Fitting a nanobody to a sugar transporter

How does a binder cover a surface where charged and greasy side chains lie close together? Burying a nonpolar group usually pays, but burying a charge or a backbone amide costs energy unless it finds a partner. That was the problem posed by this site on a PTS sugar transporter from Arcanobacterium, whose sequence here may be just one domain. All the structures and binding changes came from computer predictions, and none was measured.

The target was: MRITEEVAAERPHLQAEEVVAACGGITNIRRIDGSISRITLFLFDMTLVDVLRLRQMGIYSVVIQKESVQLIIGPEAETLLYKIAEKFGNPEEKF

The starting nanobody was: DVQLQASGGGSVQAGGSLRLSCVASQNISRFREMGWYRQVPGSQRERVALIMKQITFYAGSVEGRFTISRDNAKNSIYLQMNNLKPEDSAVYYCRASNSNEYWGQGTQVTVSS

Computed backbone of the complex, before any changes:
Amino acid sequence: MRITEEVAAERPHLQAEEVVAACGGITNIRRIDGSISRITLFLFDMTLVDVLRLRQMGIYSVVIQKESVQLIIGPEAETLLYKIAEKFGNPEEKF
Amino acid sequence: DVQLQASGGGSVQAGGSLRLSCVASQNISRFREMGWYRQVPGSQRERVALIMKQITFYAGSVEGRFTISRDNAKNSIYLQMNNLKPEDSAVYYCRASNSNEYWGQGTQVTVSS
């Protein structure tokens, strides 16, 4: 058994692609607002939100609103936003 | 060759509001990211807010008080600053980036108690 655990245990395991998929995919996302500890995804179809999948990723709290889902994820919110922006920002158009 | 010109700074008492504007010399749709930074003498510039298409981000110290927005028709981004505090006093710079990075010259915001 090999243990390379010291760095991995302290890193968030949130994958941008999986978070987006759990919210119905990139085409279901209208807008995202973010701050130091949370992101709010405004969605076209709220029925596509897979709350159980989001919680299994380790997201501390998932708040369902009328046209949005709020993910309270702690200090990794900014990193996740940048990773989503890479995927959502039309990678073929980045320069 | 990209020029960013920030304006809208000034003096205001605590609790007041200001609206900053940043006008680009080129179509801002070409930038992946635009945003506002601020700097107090003797410190490094800190990010205040940024905007990437449909994604916005705010520093914790300004969350709920500041709003960044974009108007592609005017090649501009804005920072609406409400409920200003003395610790918001700084020179505010706008930034735009794609594969390159561009900065405006800044606009002074002074908030007195």
């Amino acid at each position: 058994m090999r243990i390379t655990e010291e760095v991995a245990a302290e890193r968030p395991h949130l994958q941008a692609e999986e978070v987006v998929a759990a919210c119905g995919g990139i085409t279901n996302i209208r807008r995202i607002d973010g701050s130091i500890s949370r992101i709010t995804l405004f969605l076209f179809d709220m029925t596509l939100v897979d709350v159980l999948r989001l919680r299994q990723m380790g997201i501390y709290s998932v708040v369902i609103q009328k046209e949005s889902v709020q993910l309270i994820i702690g200090p990794e919110a900014e990193t996740l936003l940048y990773k989503i922006a890479e995927k959502f920002g039309n990678p073929e158009e980045k320069f | 060759d990209v020029q960013l010109q920030a304006s809208g700074g000034g003096s205001v008492q605590a609790g007041g509001s200001l609206r900053l504007s940043c006008v680009a010399s080129q179509n801002i749709s070409r930038f992946r990211e635009m945003g506002w930074y601020r700097q107090v003498p003797g410190s490094q510039r800190e990010r205040v807010a940024l905007i990437m298409k449909q994604i916005t981000f705010y520093a914790g110290s300004v969350e709920g008080r500041f709003t960044i927005s974009r108007d592609n028709a005017k090649n501009s981004i804005y920072l609406q600053m409400n409920n200003l505090k003395p610790e918001d006093s700084a020179v505010y710079y706008c930034r735009a980036s794609n594969s390159n990075e561009y900065w405006g010259q800044g606009t002074q915001v002074t908030v007195s108690s």

Numbering runs sequentially along each chain, without an antibody scheme. The starting design, which the model could not place reliably on the target, served as the current lead, and each candidate was made from the lead of the moment.

Candidate 1, R32K/I55K/N98W, changed a residue in each of the binder's three CDR loops and was predicted to bind worse. It had no dependable placement either, so no contacts could explain the difference.

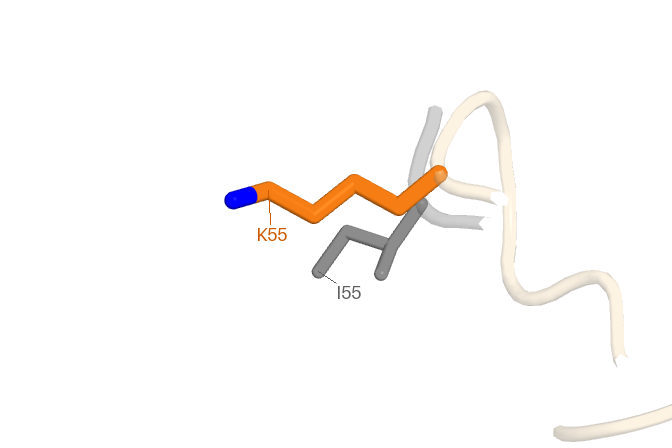
I55K, with the old binder laid onto the new pose, has no target residue near enough to draw; throughout the close-ups, old side chains are gray, new ones orange and target residues blue. Dashes in these pictures mark polar contacts in a single prediction; the text goes by what most predictions agree on, which may be fewer bonds.

Candidate 2, T56K/F57L in CDR2, came out ahead in the prediction and became the current lead. A defined interface appeared. The binder's Lys56 made backbone hydrogen bonds to target Ile32 and Gly34, as paired strands do, although its side chain lay against the like-charged target Arg31. Binder Leu57 rested against target Gly34, Ser35 and Glu78. Either mutation could have been responsible.

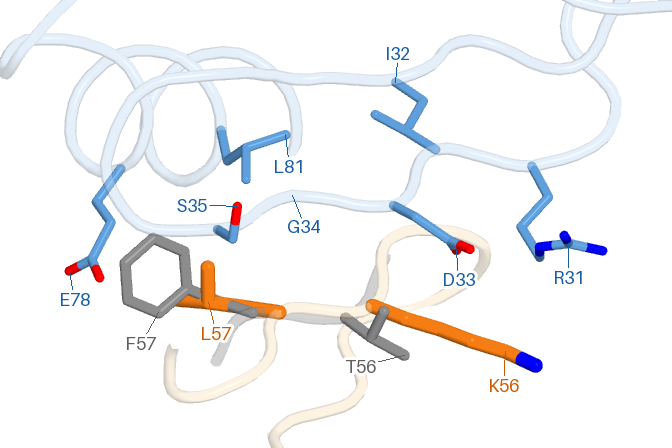
T56K/F57L beside target Arg31, Ile32, Gly34, Ser35 and Glu78.

Candidate 3, E33F/L57I/Y58E, was far inferior by the score. In the lead, binder Glu33 in CDR1 had grazed target Tyr82, Leu57 had lain along target Gly34 and Ser35, and Tyr58 had bonded to Gly34 through its backbone. Now the placement was uncertain, and no single change could be blamed.

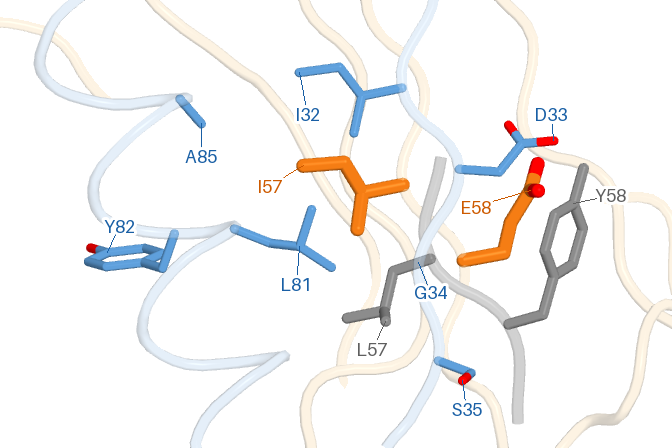
L57I/Y58E near target Gly34, Ser35, Leu81 and Tyr82.

With candidate 4, K53R in CDR2, predicted binding was essentially unchanged, and the lead stayed. Arginine kept lysine's contacts with target Gly89 and Asn90, including a hydrogen bond to the Asn90 backbone, and also reached Pro91 and Glu93. Apparently either long, basic side chain suited this loop.

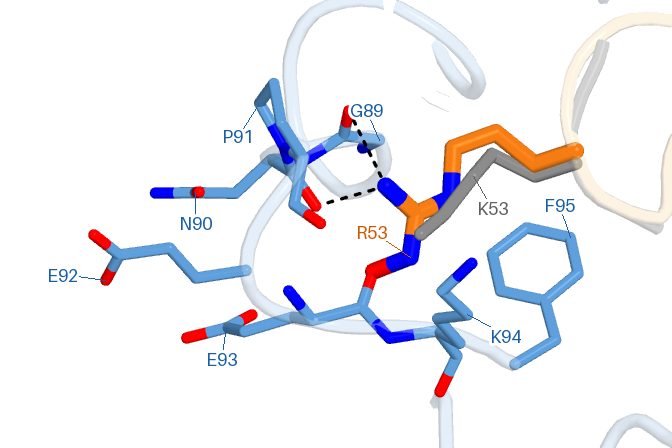
K53R alongside target Gly89, Asn90, Pro91 and Glu93.

Candidate 5, S29E/L57W, came out behind in the prediction. Binder Ser29 in CDR1 had only brushed target Lys94, while Leu57 had sat against the target's Gly34 region. The model no longer settled on an arrangement. Tryptophan may have been too bulky there, though the new glutamate could also have mattered.

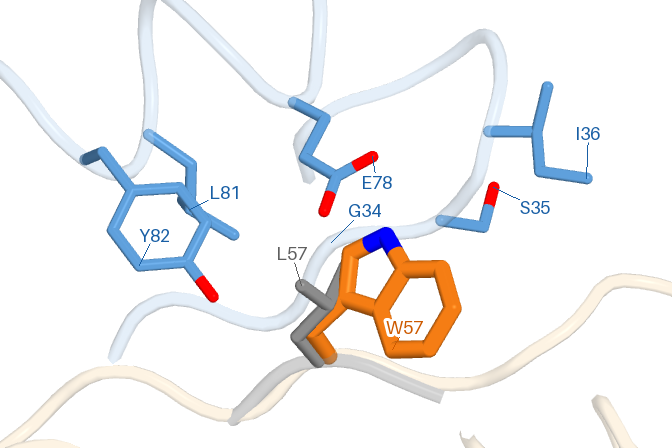
L57W near target Gly34, Ser35, Glu78 and Leu81.

Candidate 6, K56R, was predicted to bind much more tightly and took over as the current lead. Arginine kept the same backbone bonds and the same uneasy proximity to target Arg31, while binder Lys53 traded contact with target Gly89 for Pro91. Arginines can stack despite their charge, but these contacts did not explain so large a gain.

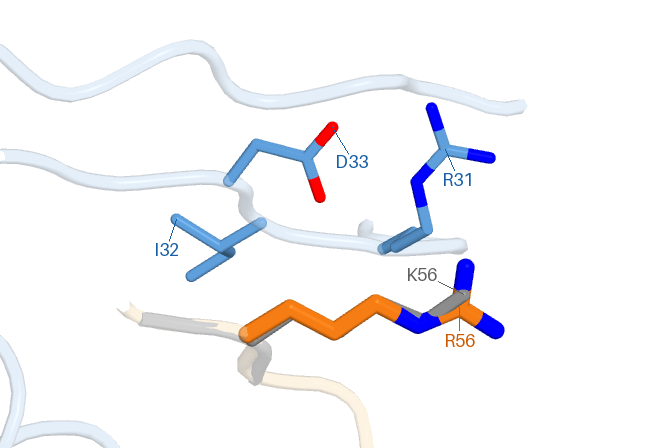
K56R beside target Arg31, Ile32 and Asp33.

Candidate 7, R30N/R56S/L57I, was superior by the score and became the current lead. The binder shifted on the target. Its Ser56 retained the backbone bonds to target Ile32 and Gly34 without putting a positive charge beside Arg31. Binder Ile57 met the nonpolar target Leu81, instead of Gly34, Ser35 and Glu78. In CDR1, binder Asn30 had no lasting contact, whereas arginine had skimmed target Pro91 and Glu92. Less repulsion and better nonpolar packing were plausible reasons, but the mutations arrived together.

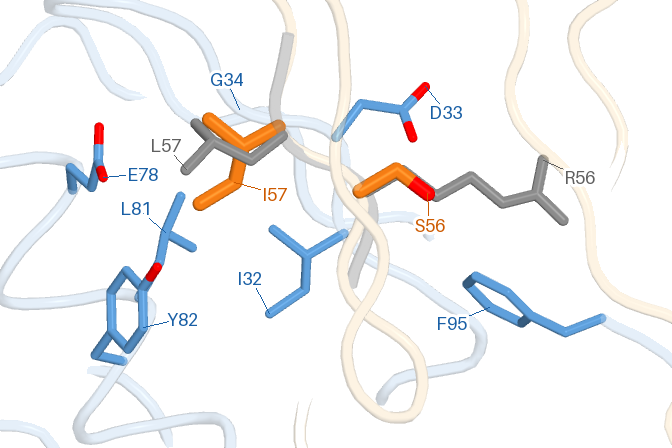
R56S/L57I with target Ile32, Gly34, Glu78 and Leu81.

Candidate 8, E33L/M52I/I55F, fell far behind in the prediction. In the current lead, binder Glu33 hydrogen-bonded to target Tyr82, Met52 in CDR2 lay against Tyr82 and Ala85, and Ile55 nestled among target Ile32, Leu81, Ile84, Ala85 and Phe88. The candidate could not be placed with confidence. Leucine cannot supply that hydrogen bond, and the other replacements, though still nonpolar, may have had the wrong shapes.

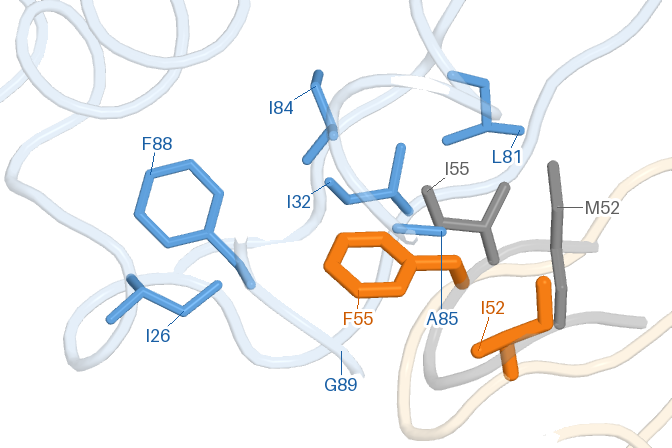
M52I/I55F among target Ile32, Leu81, Ile84, Ala85 and Phe88.

For candidate 9, N30R/S56K, the model predicted much weaker binding. Binder Arg30 gained only a glancing contact with target Glu92, and Lys56 kept serine's backbone bonds. However, binder Lys53, Gln54 and Ile55 all lost contact with target Phe88, which suggested that CDR2 was less well seated.

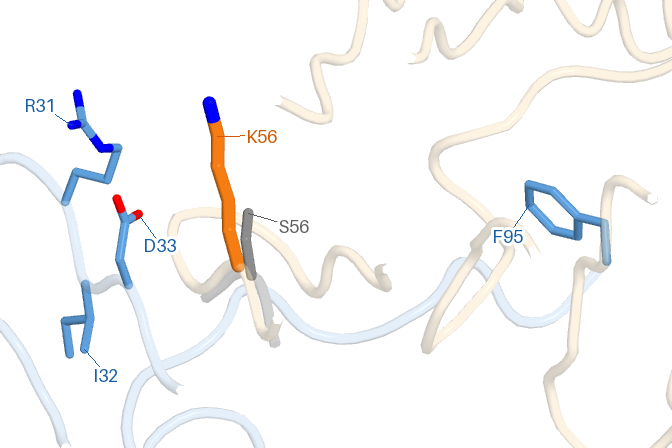
S56K near target Arg31, Ile32 and Phe95.

Candidate 10, E33L/Q54D/I55F, was predicted to bind far worse. Besides removing the bond to target Tyr82 and enlarging binder residue 55, it replaced Gln54, which had touched target Arg31, Phe88 and Phe95 and bonded to the Ile32 backbone. No reliable placement remained. A short, charged aspartate would probably sit poorly against those rings, but its effect was not isolated.

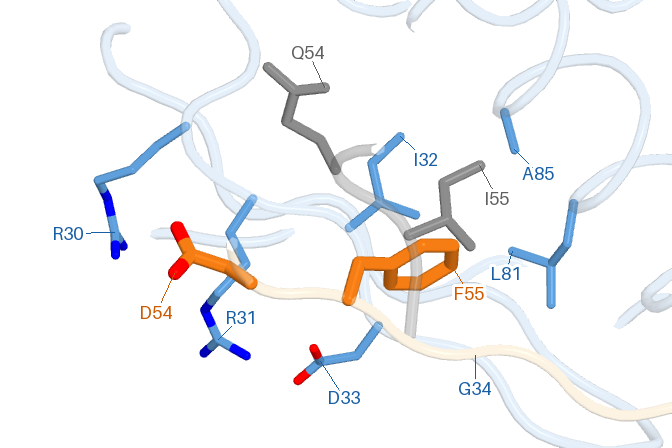
Q54D/I55F near target Arg31, Ile32, Leu81 and Ala85.

Candidate 11, S56K/I57L, proved far inferior by the score. Binder Lys56 again crowded target Arg31, and Leu57 left target Leu81 for Gly34, Ser35 and Glu78. Binder residues 53 to 55 again let go of target Phe88. The pair that had improved on the start thus trailed serine and isoleucine, perhaps because it seated the loop differently.

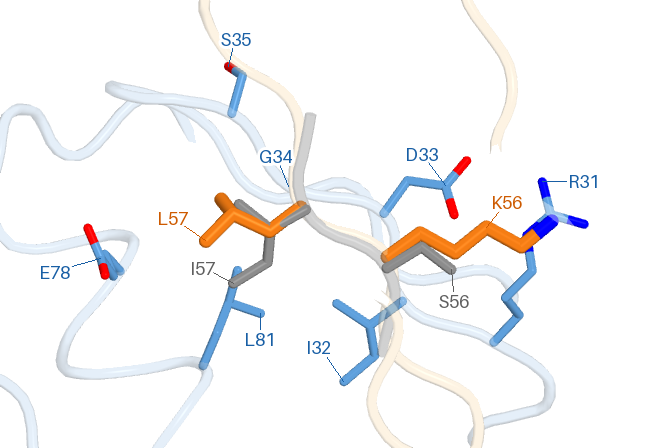
S56K/I57L with target Arg31, Gly34, Ser35, Glu78 and Leu81.

Candidate 12, I57R alone, was predicted to bind much more weakly. Isoleucine had lain against target Leu81, and with arginine the whole arrangement became uncertain. Although target Glu78 was nearby, this position seemed to prefer a compact nonpolar group to a long, charged one.

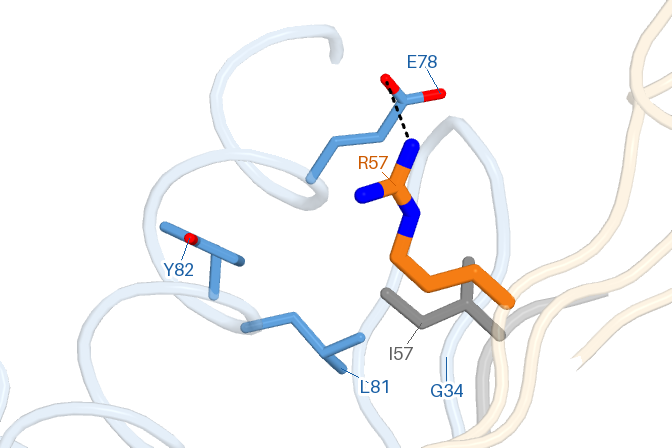
I57R near target Glu78, Leu81 and Tyr82.

Candidate 13, L50D/I55K/Y58W, all in CDR2, came out far behind in the prediction. Binder Leu50 had just reached target Tyr82, Ile55 had filled the nonpolar patch, and Tyr58 had bonded to target Gly34. The model found no convincing fit. Burying lysine in that patch would likely be costly, though the other mutations may have contributed.

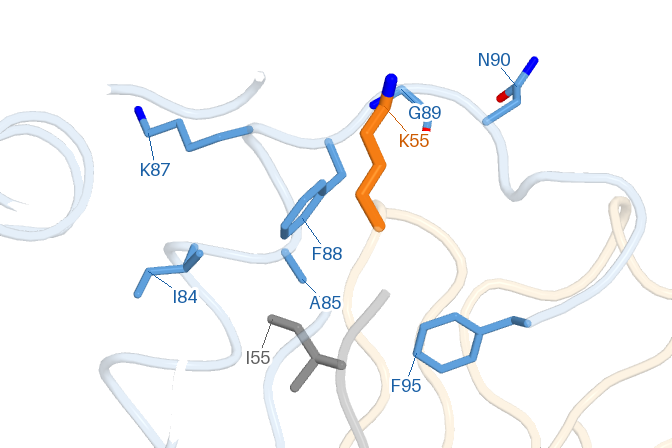
I55K, with the variant laid onto the earlier design's pose, near target Ile84, Ala85 and Phe88.

Predicted binding was far worse for candidate 14, I57F/Y58L. The binder's contact with target Leu81 and backbone bond to Gly34 gave way to an unresolved placement. As with the starting design and candidate 5, an aromatic residue 57 accompanied an uncertain interface, hinting at a size limit without proving one.

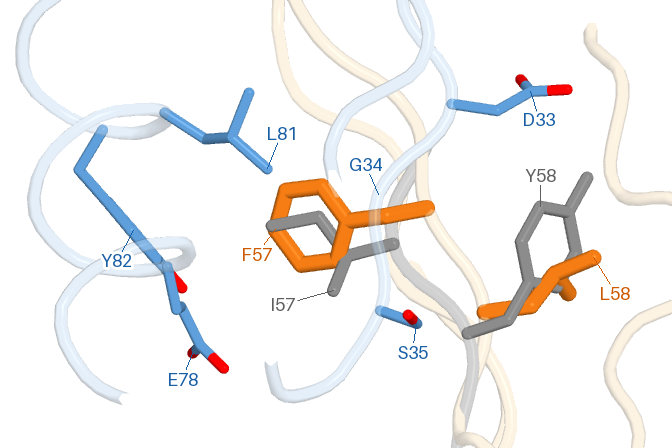
I57F/Y58L, with the variant laid onto the earlier design's pose, near target Gly34, Glu78 and Leu81.

Candidate 15, I51R/S56P/Y58M, was far inferior by the score. The binder shifted, and Pro56, which has no amide hydrogen, bonded to target Ile32 but not Gly34. Binder Met58 also left Gly34, for target Arg31 and Ile32, while Arg51 kept isoleucine's contact with target Phe95. The binder's Glu33 lost its bond to target Tyr82, and Gln54 lost target Ile32 and Phe88. New salt bridges, from binder Arg32 and Arg47 to target Glu86 and Asp33 respectively, apparently could not offset the disrupted pairing.

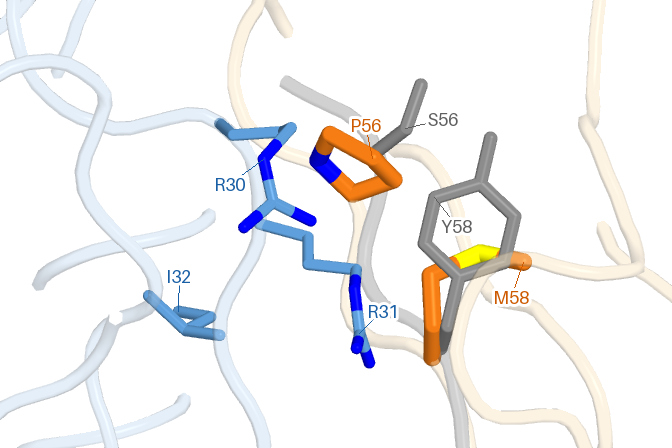
S56P/Y58M, with the old binder laid onto the new pose, beside target Arg30, Arg31 and Ile32.

Candidate 16, R32W/Q54R/I57L, was predicted to bind much worse. Binder residue 32 made no steady contact before or after. Binder Arg54 kept the backbone bond to target Ile32 and added a hydrogen bond to the Ile29 backbone, but gave up glutamine's packing against Arg31, Phe88 and Phe95. Binder Leu57 abandoned target Leu81, and Lys53 lost Phe88. The lost packing probably outweighed the new bond.

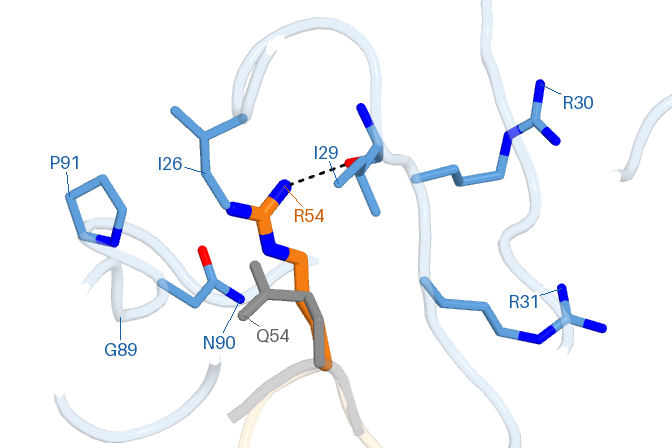
Q54R near target Ile29, Arg30 and Arg31.

Candidate 17, I51Q/S56I/Y58F, came out far behind in the prediction. Binder Ile56 and Phe58 preserved their backbone bonds and added contacts with target Phe95 and Asp33 respectively, and binder Lys53 reached target Ala85. But binder Gln51 only grazed target Pro91 and Phe95, where isoleucine had pressed against Phe95, and binder Glu33 lost its bond to target Tyr82. Those losses may have mattered more than the additions.

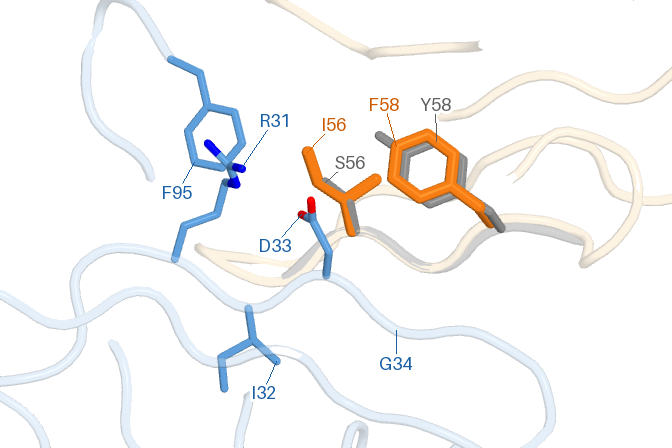
S56I/Y58F with target Ile32, Asp33, Gly34 and Phe95.

The best design overall was candidate 7, carrying R30N/T56S/F57I relative to the start. It was predicted to bind far better than the starting nanobody, with a confidently modelled interface.

Its sequence was: DVQLQASGGGSVQAGGSLRLSCVASQNISNFREMGWYRQVPGSQRERVALIMKQISIYAGSVEGRFTISRDNAKNSIYLQMNNLKPEDSAVYYCRASNSNEYWGQGTQVTVSS

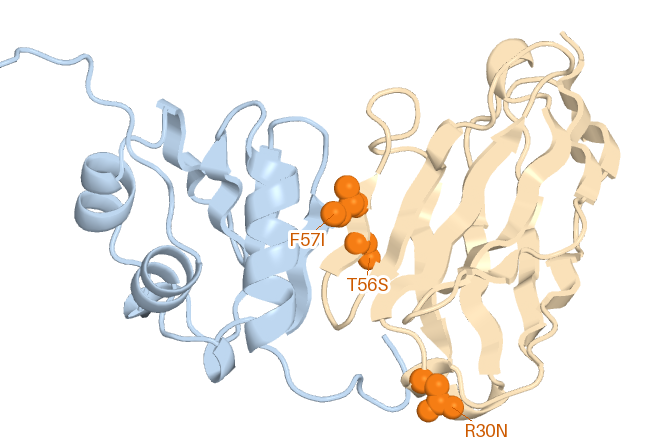
The whole final complex, with the target pale blue, the binder pale orange and side chains that differ from the start as orange spheres.

What did this target want? The predictions favored a CDR2 whose backbone, at binder positions 54, 56 and 58, paired with target Ile32 and Gly34. Around that pairing they favored aliphatic side chains: binder Ile55 in the patch running from target Ile32 to Phe88, Ile57 on Leu81, Met52 on Tyr82 and Ala85, and Ile51 on Phe95. The best design had a small, neutral serine at 56, although arginine had beaten lysine there, along with neutral Gln54 and a long, basic Lys53 against target Phe88. Polar support came from binder Glu33 to target Tyr82, and from framework Arg47 and Glu63 to target Glu78 and Ser35, while framework residues 70 to 72 lay along the target's tail.

The clearest thing to avoid was arginine at binder position 57. With less certainty, since those mutations came in groups, the predictions also argued against aromatics at 55 or 57, charge at 54 or 55, lysine or proline at 56, and changes that pulled CDR2 away from target Phe88 or broke the bond to Tyr82.